# Fitting a nanobody to a CpXC protein

How does a binder grip a surface built largely from small or greasy side chains, with charged and polar groups scattered among them? It has to cover the nonpolar patches while leaving polar atoms with partners or access to water. That is the problem posed by this site on a CpXC protein from Rhodobacterales, made up of two helical stretches, nearby loops and a short piece of strand.

Target sequence: MSIMNDVTVTCPSCEAQITVTAVESVNADRRPDLRDEIIAGTFQVQQCGDCEAEFLLDPQFNYLDMGRGQWFSIQPLSLLGDWLALEDEAIATFDLAYGEQASPQAREIGDSLSPRLVFGWAALREKLLIGEAGLDDATVELTKLAMIRGLPGAPLRAGTEMRLLNVSPETGDMAFEWQDNLTGETVETLIAPRSLYDSILEAPDAWAQMRAVLEDRVFCDVQKLYIGEGRAAG

Starting nanobody: QVQLVESGGGLVQAEGSLRLSCLVSGDIGYIILAGWYRQAPGKQREFVARILDEDYTTYADSVRGRFTISKDNSKKTLYLQMGSLQPEDTAVYYCRLDNFGSYWGQGTQVTVSS

Co-folded model of the target and the binder:
């Protein structure tokens, strides 16, 4: 079930206080049109009633797609620094809804779900593309790490991220974009040959330590390797 | 703007050994996924060996036990140590890099005489 509420936000263009409708949860099995809007970058596009500027409302909601085995706790990108505490909250939320304290029917659903914590629209769109392509998201993150290691200079820093843009239906090759979050500008576009992803998937021992870190709990994202723990304690 | 240049090919007697090298130059950091392929006259290019990251290697059945793939990231060089060579190993040997995009070298001729 998809749940929506009115919220008051500040227009990013004119700074007026405006009321918009925001989602608290999305059920993609019932509303696949909303999944399509997320992929298209049009979900929660708002228009300011005062200055008519369009803006994309920052995401903060839960997402369920039982057909793809997906459950996401989605948080604004601005909260990335709090990921340790938000990971605890995502796990607690999932456990109440689908874990050991849930009804037998809910636990059965939960057994088919892979819960994840996700920050921002780009990361969410990426997870949806991964699900659509039938890929393993931890292996996609390892593929990013392999590509980063293959670069002459690895720009691992806060404020940048590498995201999957598409998977070629003809070759399976994966196009990634390295972006600066502050400017929105593309730093670099990279192609991972499908053979790189496949080789990593078929060699679970090859990067066992790094795979364990990326698969630990629910925040499966290479950013956790370099954003550190310098934030509010949980 | 990655370039691969093979070397070390040549003529060798049966049961002999050769070591092929592939120098990777250009806009690259570490060699992550790379391999060797070969093409005999009138045949299609076939897989010989592949290395993923440090030590995960895969070999074609026809060369397992005789050939060893390795790399040296400090020199950005991929190697193929070929032992117990037979006339059917005669081919042009190509290196390939799959880090980001797929790149091929120009090839080096290996000829094994009886």
């Amino acid at each position: 079930m998809s749940i929506m509420n009115d919220v008051t936000v500040t227009c990013p263009s004119c700074e007026a206080q405006i009321t918009v409708t925001a989602v608290e949860s999305v059920n993609a099995d019932r509303r696949p049109d909303l999944r399509d809007e997320i992929i298209a970058g049009t979900f929660q596009v708002q228009q300011c009633g005062d200055c008519e500027a369009e803006f994309l409302l920052d995401p903060q909601f839960n997402y369920l797609d039982m057909g793809r085995g997906q459950w996401f706790s989605i948080q604004p990108l601005s909260l990335l620094g709090d990921w340790l505490a938000l990971e605890d909250e995502a796990i607690a939320t999932f456990d109440l809804a689908y874990g050991e304290q849930a009804s037998p029917q809910a636990r059965e659903i939960g057994d088919s779900l892979s819960p994840r914590l996700v920050f921002g629209w780009a990361a969410l769109r990426e997870k949806l593309l991964i699900g659509e392509a039938g890929l393993d998201d931890a292996t996609v993150e390892l593929t990013k790490l392999a590509m980063i290691r293959g670069l002459p200079g690895a720009p691992l820093r806060a404020g940048t991220e590498m995201r999957l843009l598409n998977v070629s239906p003809e070759t399976g090759d994966m196009a990634f974009e390295w972006q600066d979050n502050l400017t929105g500008e593309t730093v670099e576009t990279l192609i991972a040959p499908r053979s790189l992803y496949d080789s990593i998937l078929e060699a679970p021992d090859a990067w066992a330590q790094m795979r364990a870190v990326l698969e630990d709990r629910v925040f499966c994202d290479v950013q956790k390797l370099y954003i550190g723990e310098g934030r509010a304690a949980g | 703007q990655v370039q691969l240049v093979e070397s070390g090919g040549g003529l060798v007697q049966a049961e002999g050994s050769l070591r092929l090298s592939c120098l990777v130059s250009g806009d690259i950091g570490y060699i992550i996924l790379a391999g060797w392929y070969r093409q005999a006259p009138g045949k299609q290019r076939e897989f010989v060996a592949r290395i993923l990251d440090e030590d995960y290697t895969t070999y074609a059945d026809s060369v397992r036990g005789r050939f060893t793939i390795s790399k040296d990231n400090s020199k950005k060089t991929l190697y193929l140590q070929m032992g117990s060579l037979q006339p059917e190993d005669t081919a042009v040997y190509y290196c390939r890099l799959d880090n980001f995009g797929s790149y091929w070298g120009q090839g080096t001729q290996v000829t094994v005489s009886s």

Residues are numbered sequentially along each chain, not by an antibody convention. All structures and outcomes here are computed, not measured. Each trial mutates the nanobody and is compared with the incumbent, the best design up to that point.

## Leucine 52 to isoleucine

Does leucine 52 to isoleucine favour binding or disfavour it?

Result: It is predicted to disfavour it strongly. Leu52, in CDR2, rests against the target's Ser199 and Ile200, whereas the variant cannot be placed reliably. Isoleucine is just as greasy but branches nearer the backbone, so shape probably matters here.

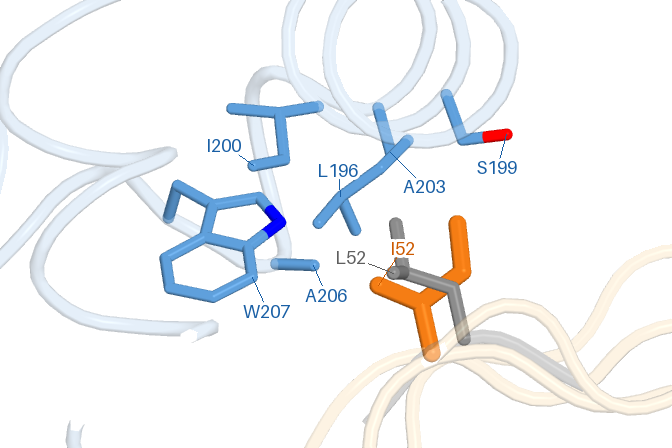
Leucine 52 to isoleucine near target Ser199 and Ile200, with the old side chain gray, the new one orange and target residues blue. Here and below, any dashes link polar atoms that lie close in one sampled model; some don't hold up in repeat predictions, and the text doesn't count them.

## Aspartate 53 to tryptophan, glutamate 54 to glutamine

Do aspartate 53 to tryptophan and glutamate 54 to glutamine leave binding intact?

Result: No, predicted binding is badly impaired. Both CDR2 acids form salt bridges with the target's Arg149, and Asp53 also lies against its Trp207 and hydrogen-bonds to it. The variant has no dependable pose. Losing the negative charges is a plausible cause, though neither mutation can be blamed alone.

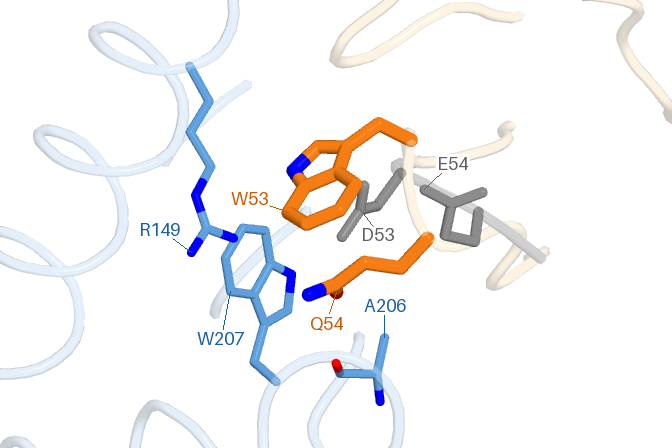
Aspartate 53 to tryptophan and glutamate 54 to glutamine, with target Arg149 and Trp207.

## Isoleucine 32 to threonine, glycine 101 to methionine

Is the variant with isoleucine 32 to threonine and glycine 101 to methionine a stronger binder than the incumbent?

Result: No, it is predicted to be much weaker. Ile32, in CDR1, covers the target's Ala146 and Arg149, while Gly101, in CDR3, pairs its backbone with that of target Ile191. The new arrangement is uncertain. Threonine offers less nonpolar surface and methionine may crowd the backbone pairing, so either could be responsible.

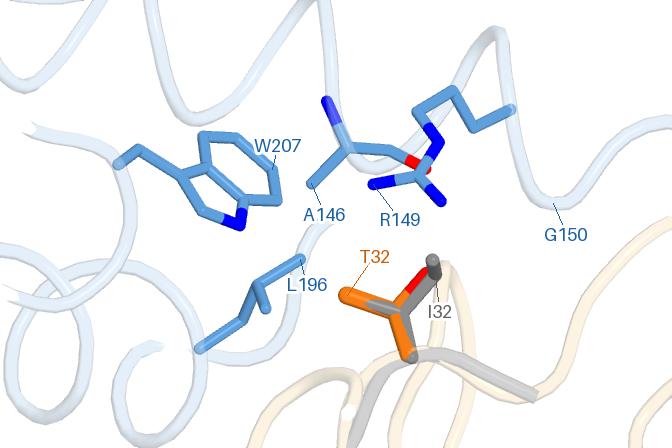
Isoleucine 32 to threonine, overlaid on the earlier pose, near target Ala146 and Arg149.

## Tyrosine 56 to tryptophan

Does tyrosine 56 to tryptophan help binding or hinder it?

Result: It hinders it, in the prediction. Tyr56, in CDR2, leans on Ala203 in a target loop, and with tryptophan the complex is no longer modelled convincingly. The broader ring may suit this spot less well.

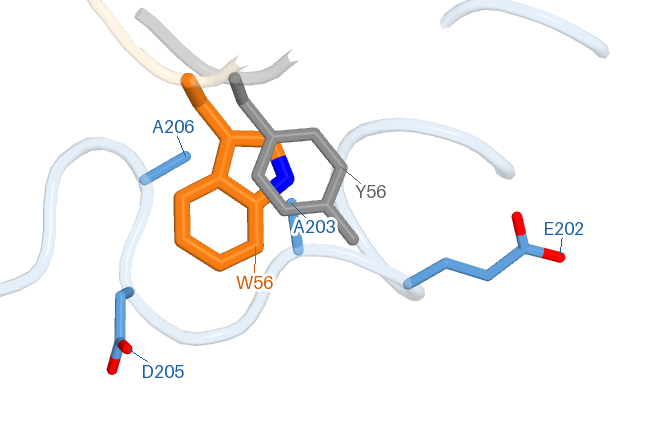
Tyrosine 56 to tryptophan beside target Glu202, Ala203 and Ala206.

## Isoleucine 28 to glutamate

Does binding survive isoleucine 28 to glutamate?

Result: No, predicted binding falls sharply. Ile28, in CDR1, only grazes the target's Gly150, Leu151 and Pro152, yet the variant finds no trustworthy placement. Such faint contacts do not explain the loss, and isoleucine may instead support its own loop.

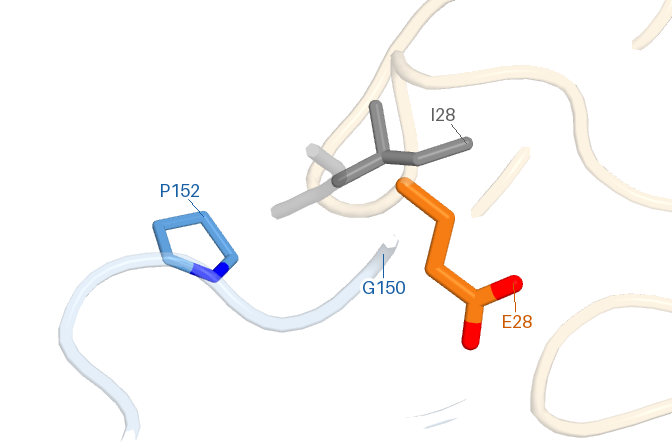
Isoleucine 28 to glutamate near target Gly150 and Pro152.

## Leucine 33 to tryptophan, aspartate 98 to phenylalanine

Do leucine 33 to tryptophan and aspartate 98 to phenylalanine make a stronger binder?

Result: No, a far weaker one is predicted. Leu33, in CDR1, sits on the target helix at Ser195, Leu196 and Ser199. Asp98, in CDR3, lightly brushes target Pro193, Ser195 and Leu196. The variant's pose is unresolved, perhaps because the new rings overfill this space, but their effects cannot be separated.

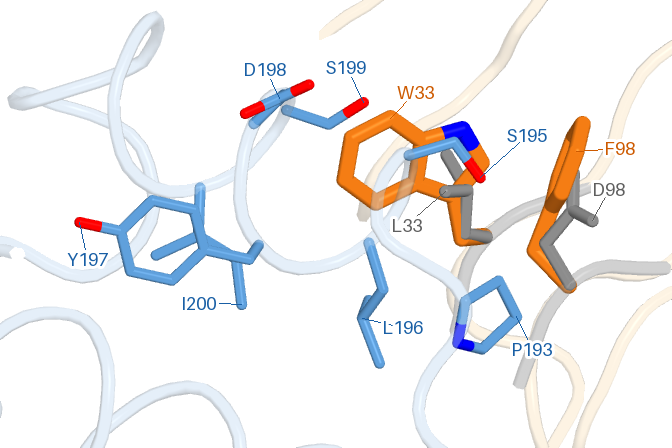
Leucine 33 to tryptophan and aspartate 98 to phenylalanine, overlaid on the earlier pose, by target Ser195, Leu196 and Ser199.

## Asparagine 99 to leucine

Does asparagine 99 to leucine favour binding or disfavour it?

Result: It is predicted to favour it, and the variant becomes the incumbent. Asn99, in CDR3, only skims the target's Met147, Gly150, Pro193 and Leu196. Leucine settles onto Met147 and Gly150, probably because this nonpolar patch suits a hydrophobic side chain better than a small amide.

Other contacts shift too. The nanobody's Phe100 reaches target Met147, and Tyr56 reaches Ala206. Tyr30 trades its backbone pairing with target Arg149 for a different hydrogen bond to that residue, and Gly101 loses its bond to Ile191.

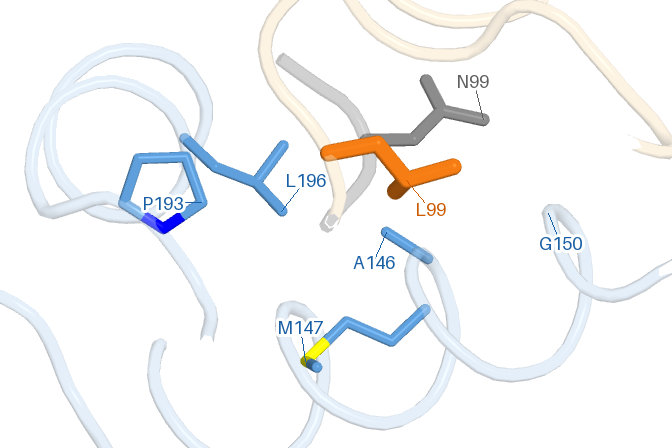
Asparagine 99 to leucine among target Met147, Gly150, Pro193 and Leu196.

## Phenylalanine 100 to valine

Does phenylalanine 100 to valine leave binding intact?

Result: No, modelled binding suffers severely. Phe100, in CDR3, spreads over the target's Met147, Gly150, Leu151 and Leu190, while the valine variant has no credible pose. Valine may give up the ring's reach while its branched side chain still restricts the backbone.

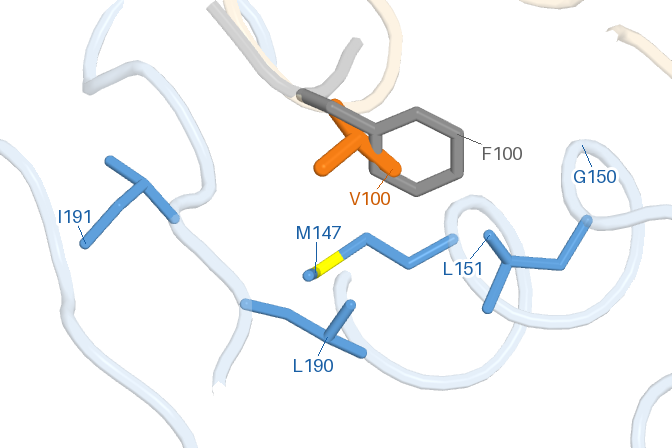
Phenylalanine 100 to valine near target Met147, Leu151 and Leu190.

## Isoleucine 28 to phenylalanine, isoleucine 32 to glutamine

Does the variant with isoleucine 28 to phenylalanine and isoleucine 32 to glutamine outdo the incumbent?

Result: No, it is expected to bind far more weakly. In the incumbent, Ile28 just reaches the target's Gly150 and Ile32 lies on its Ala146. The variant cannot be positioned with any certainty. A bulkier residue 28 could distort CDR1, or a polar residue 32 could spoil a nonpolar contact.

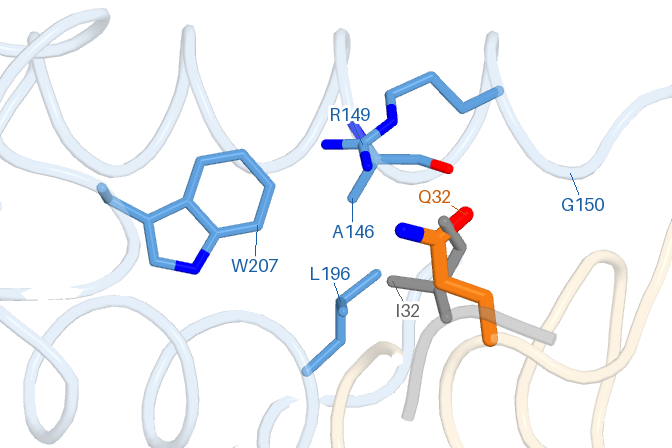
Isoleucine 32 to glutamine near target Ala146, Arg149 and Gly150.

## Aspartate 98 to isoleucine

Does aspartate 98 to isoleucine work for binding or against it?

Result: Heavily against it, by prediction. Asp98 now hydrogen-bonds to the target's Ser195, a bond that isoleucine's side chain cannot make, and the variant's placement is unreliable. Despite its greasy neighbours, this position seems to need a polar group.

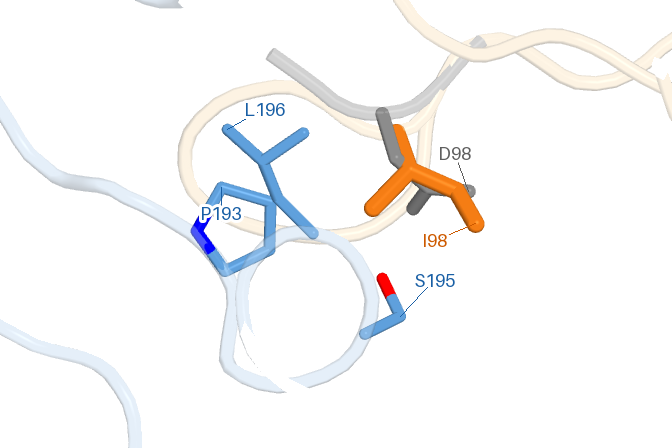
Aspartate 98 to isoleucine, overlaid on the earlier pose, by target Pro193, Ser195 and Leu196.

## Glycine 29 to arginine

Does glycine 29 to arginine preserve binding?

Result: Yes, and it improves predicted binding, so Arg29 is carried forward with Leu99. Gly29, in CDR1, pairs its backbone with that of the target's Gly150. Arginine keeps that bond and also lies against Gly150 and Leu151. It forms no salt bridge, so the gain probably comes from the added packing. Meanwhile, the nanobody loses Tyr30's hydrogen bond and Glu54's salt bridge to target Arg149.

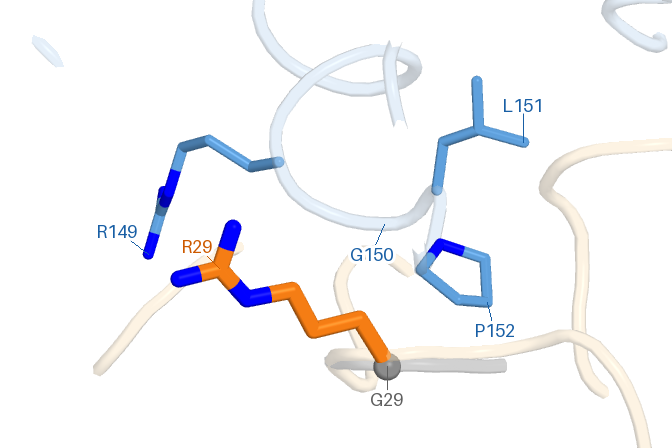
Glycine 29 to arginine beside target Gly150, Leu151 and Pro152.

## Leucine 52 to isoleucine, alongside Arg29 and Leu99

In this new background, is the leucine 52 to isoleucine variant stronger than the incumbent?

Result: No, it is predicted to be weaker. Isoleucine keeps leucine's contact with the target's Ser199 but leaves Ile200 for Glu202 and Ala203. The nanobody's Arg50 gains a salt bridge to target Glu202, and Arg29 and Tyr30 gain hydrogen bonds to Arg149. However, Asp53 loses its hydrogen bond to Trp207, and Arg29 its packing against Gly150. The new polar links apparently do not repay the disturbed fit.

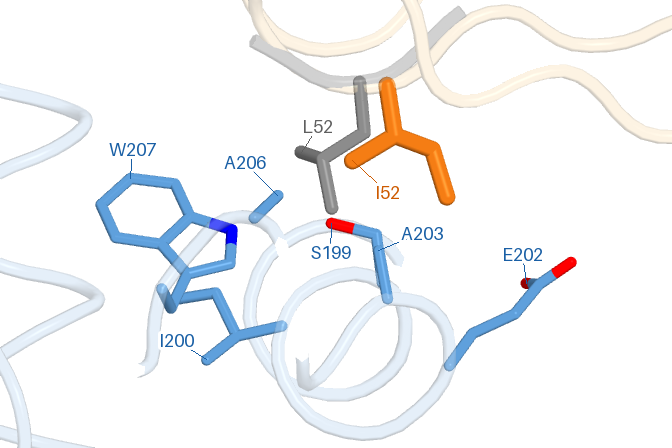
Leucine 52 to isoleucine among target Ser199, Ile200, Glu202 and Ala203.

## Arginine 50 to glutamate

Does arginine 50 to glutamate favour binding or disfavour it?

Result: It greatly disfavours computed binding. In the incumbent, Arg50 of CDR2 has only a glancing contact with the target's Ser199, and the variant yields no reliable complex. That contact explains little, though repulsion from the target's nearby Glu202 is one possibility.

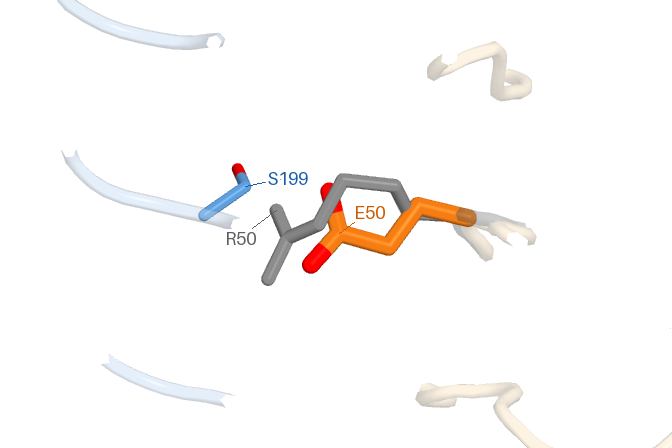
Arginine 50 to glutamate, overlaid on the earlier pose, near target Ser199.

## Phenylalanine 100 to glycine, serine 102 to threonine

Do phenylalanine 100 to glycine and serine 102 to threonine leave binding intact?

Result: Yes, and predicted binding improves, so both join the incumbent. The ring's contacts with the target's Met147, Gly150, Leu151 and Leu190 go, and Gly100 instead makes a backbone hydrogen bond to Ile191 on the strand. Thr102, like the serine before it, only brushes target Pro193.

Elsewhere, the nanobody's Leu99 extends to target Leu151. At target Gly150, Ile32 gains packing, Tyr30 gains a backbone bond and Arg29 loses its packing. Glycine may let CDR3 approach the strand in a way valine cannot, but threonine could share the credit.

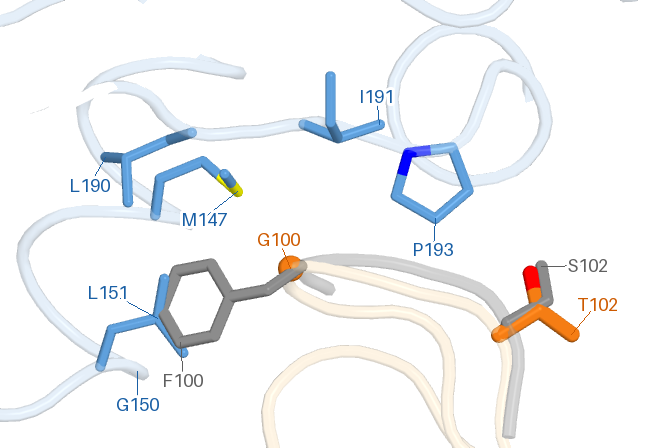
Phenylalanine 100 to glycine and serine 102 to threonine, with target Met147, Ile191 and Pro193.

## Leucine 99 to tryptophan

Is the leucine 99 to tryptophan variant a stronger binder than the incumbent?

Result: No, the two are predicted to be about equivalent, and leucine stays. Tryptophan covers the same target residues, Met147, Gly150 and Leu151, and adds hydrogen bonding to the backbone of Ala146 and Met147. The nanobody's Arg29 regains its packing on target Gly150, but Tyr30 and Ile32 lose their bond and packing there. The gains and losses seem to cancel.

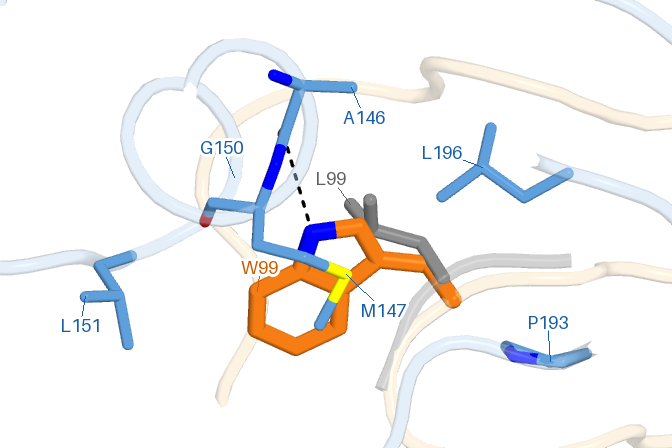
Leucine 99 to tryptophan near target Ala146, Met147, Gly150 and Leu151.

## What does this target want from a binder?

The best design carries glycine 29 to arginine, asparagine 99 to leucine, phenylalanine 100 to glycine and serine 102 to threonine. It is predicted to bind far better than the starting nanobody, and its interface is modelled with confidence.

Final nanobody: QVQLVESGGGLVQAEGSLRLSCLVSGDIRYIILAGWYRQAPGKQREFVARILDEDYTTYADSVRGRFTISKDNSKKTLYLQMGSLQPEDTAVYYCRLDLGGTYWGQGTQVTVSS

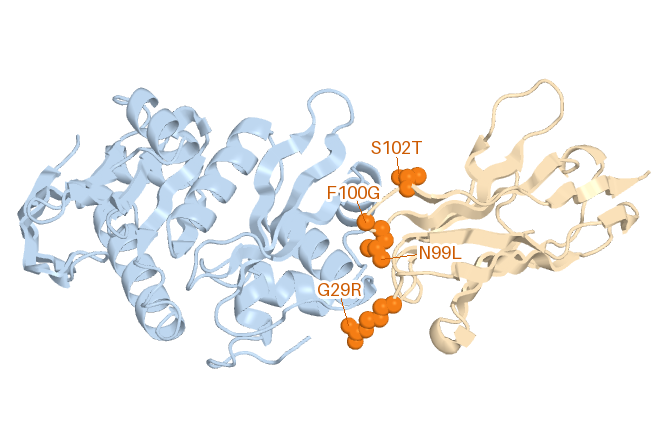
The final complex, with the target pale blue, the nanobody pale orange and the changed side chains as orange spheres.

The predictions favour close backbone contact, with the nanobody's Arg29 and Tyr30 bonded to target Gly150, and Gly100, tested only together with Thr102, bonded to target Ile191. They also favour nonpolar cover: leucine or tryptophan at 99 over the target's Met147 and Leu151, Ile32 on Ala146, Leu33 on Leu196, Leu52 on Ile200 and Tyr56 on Ala203. Polar partners complete the interface, with the nanobody's Asp53 meeting target Arg149 and Trp207, and Asp98 meeting Ser195.

They disfavour isoleucine at nanobody positions 52 and 98, valine at 100, tryptophan at 56, and glutamate at 28 or 50, even though those last two positions hardly meet the target. Polar residues at 32 and tryptophan at 33 or 53 also fare badly, but only paired mutations test them.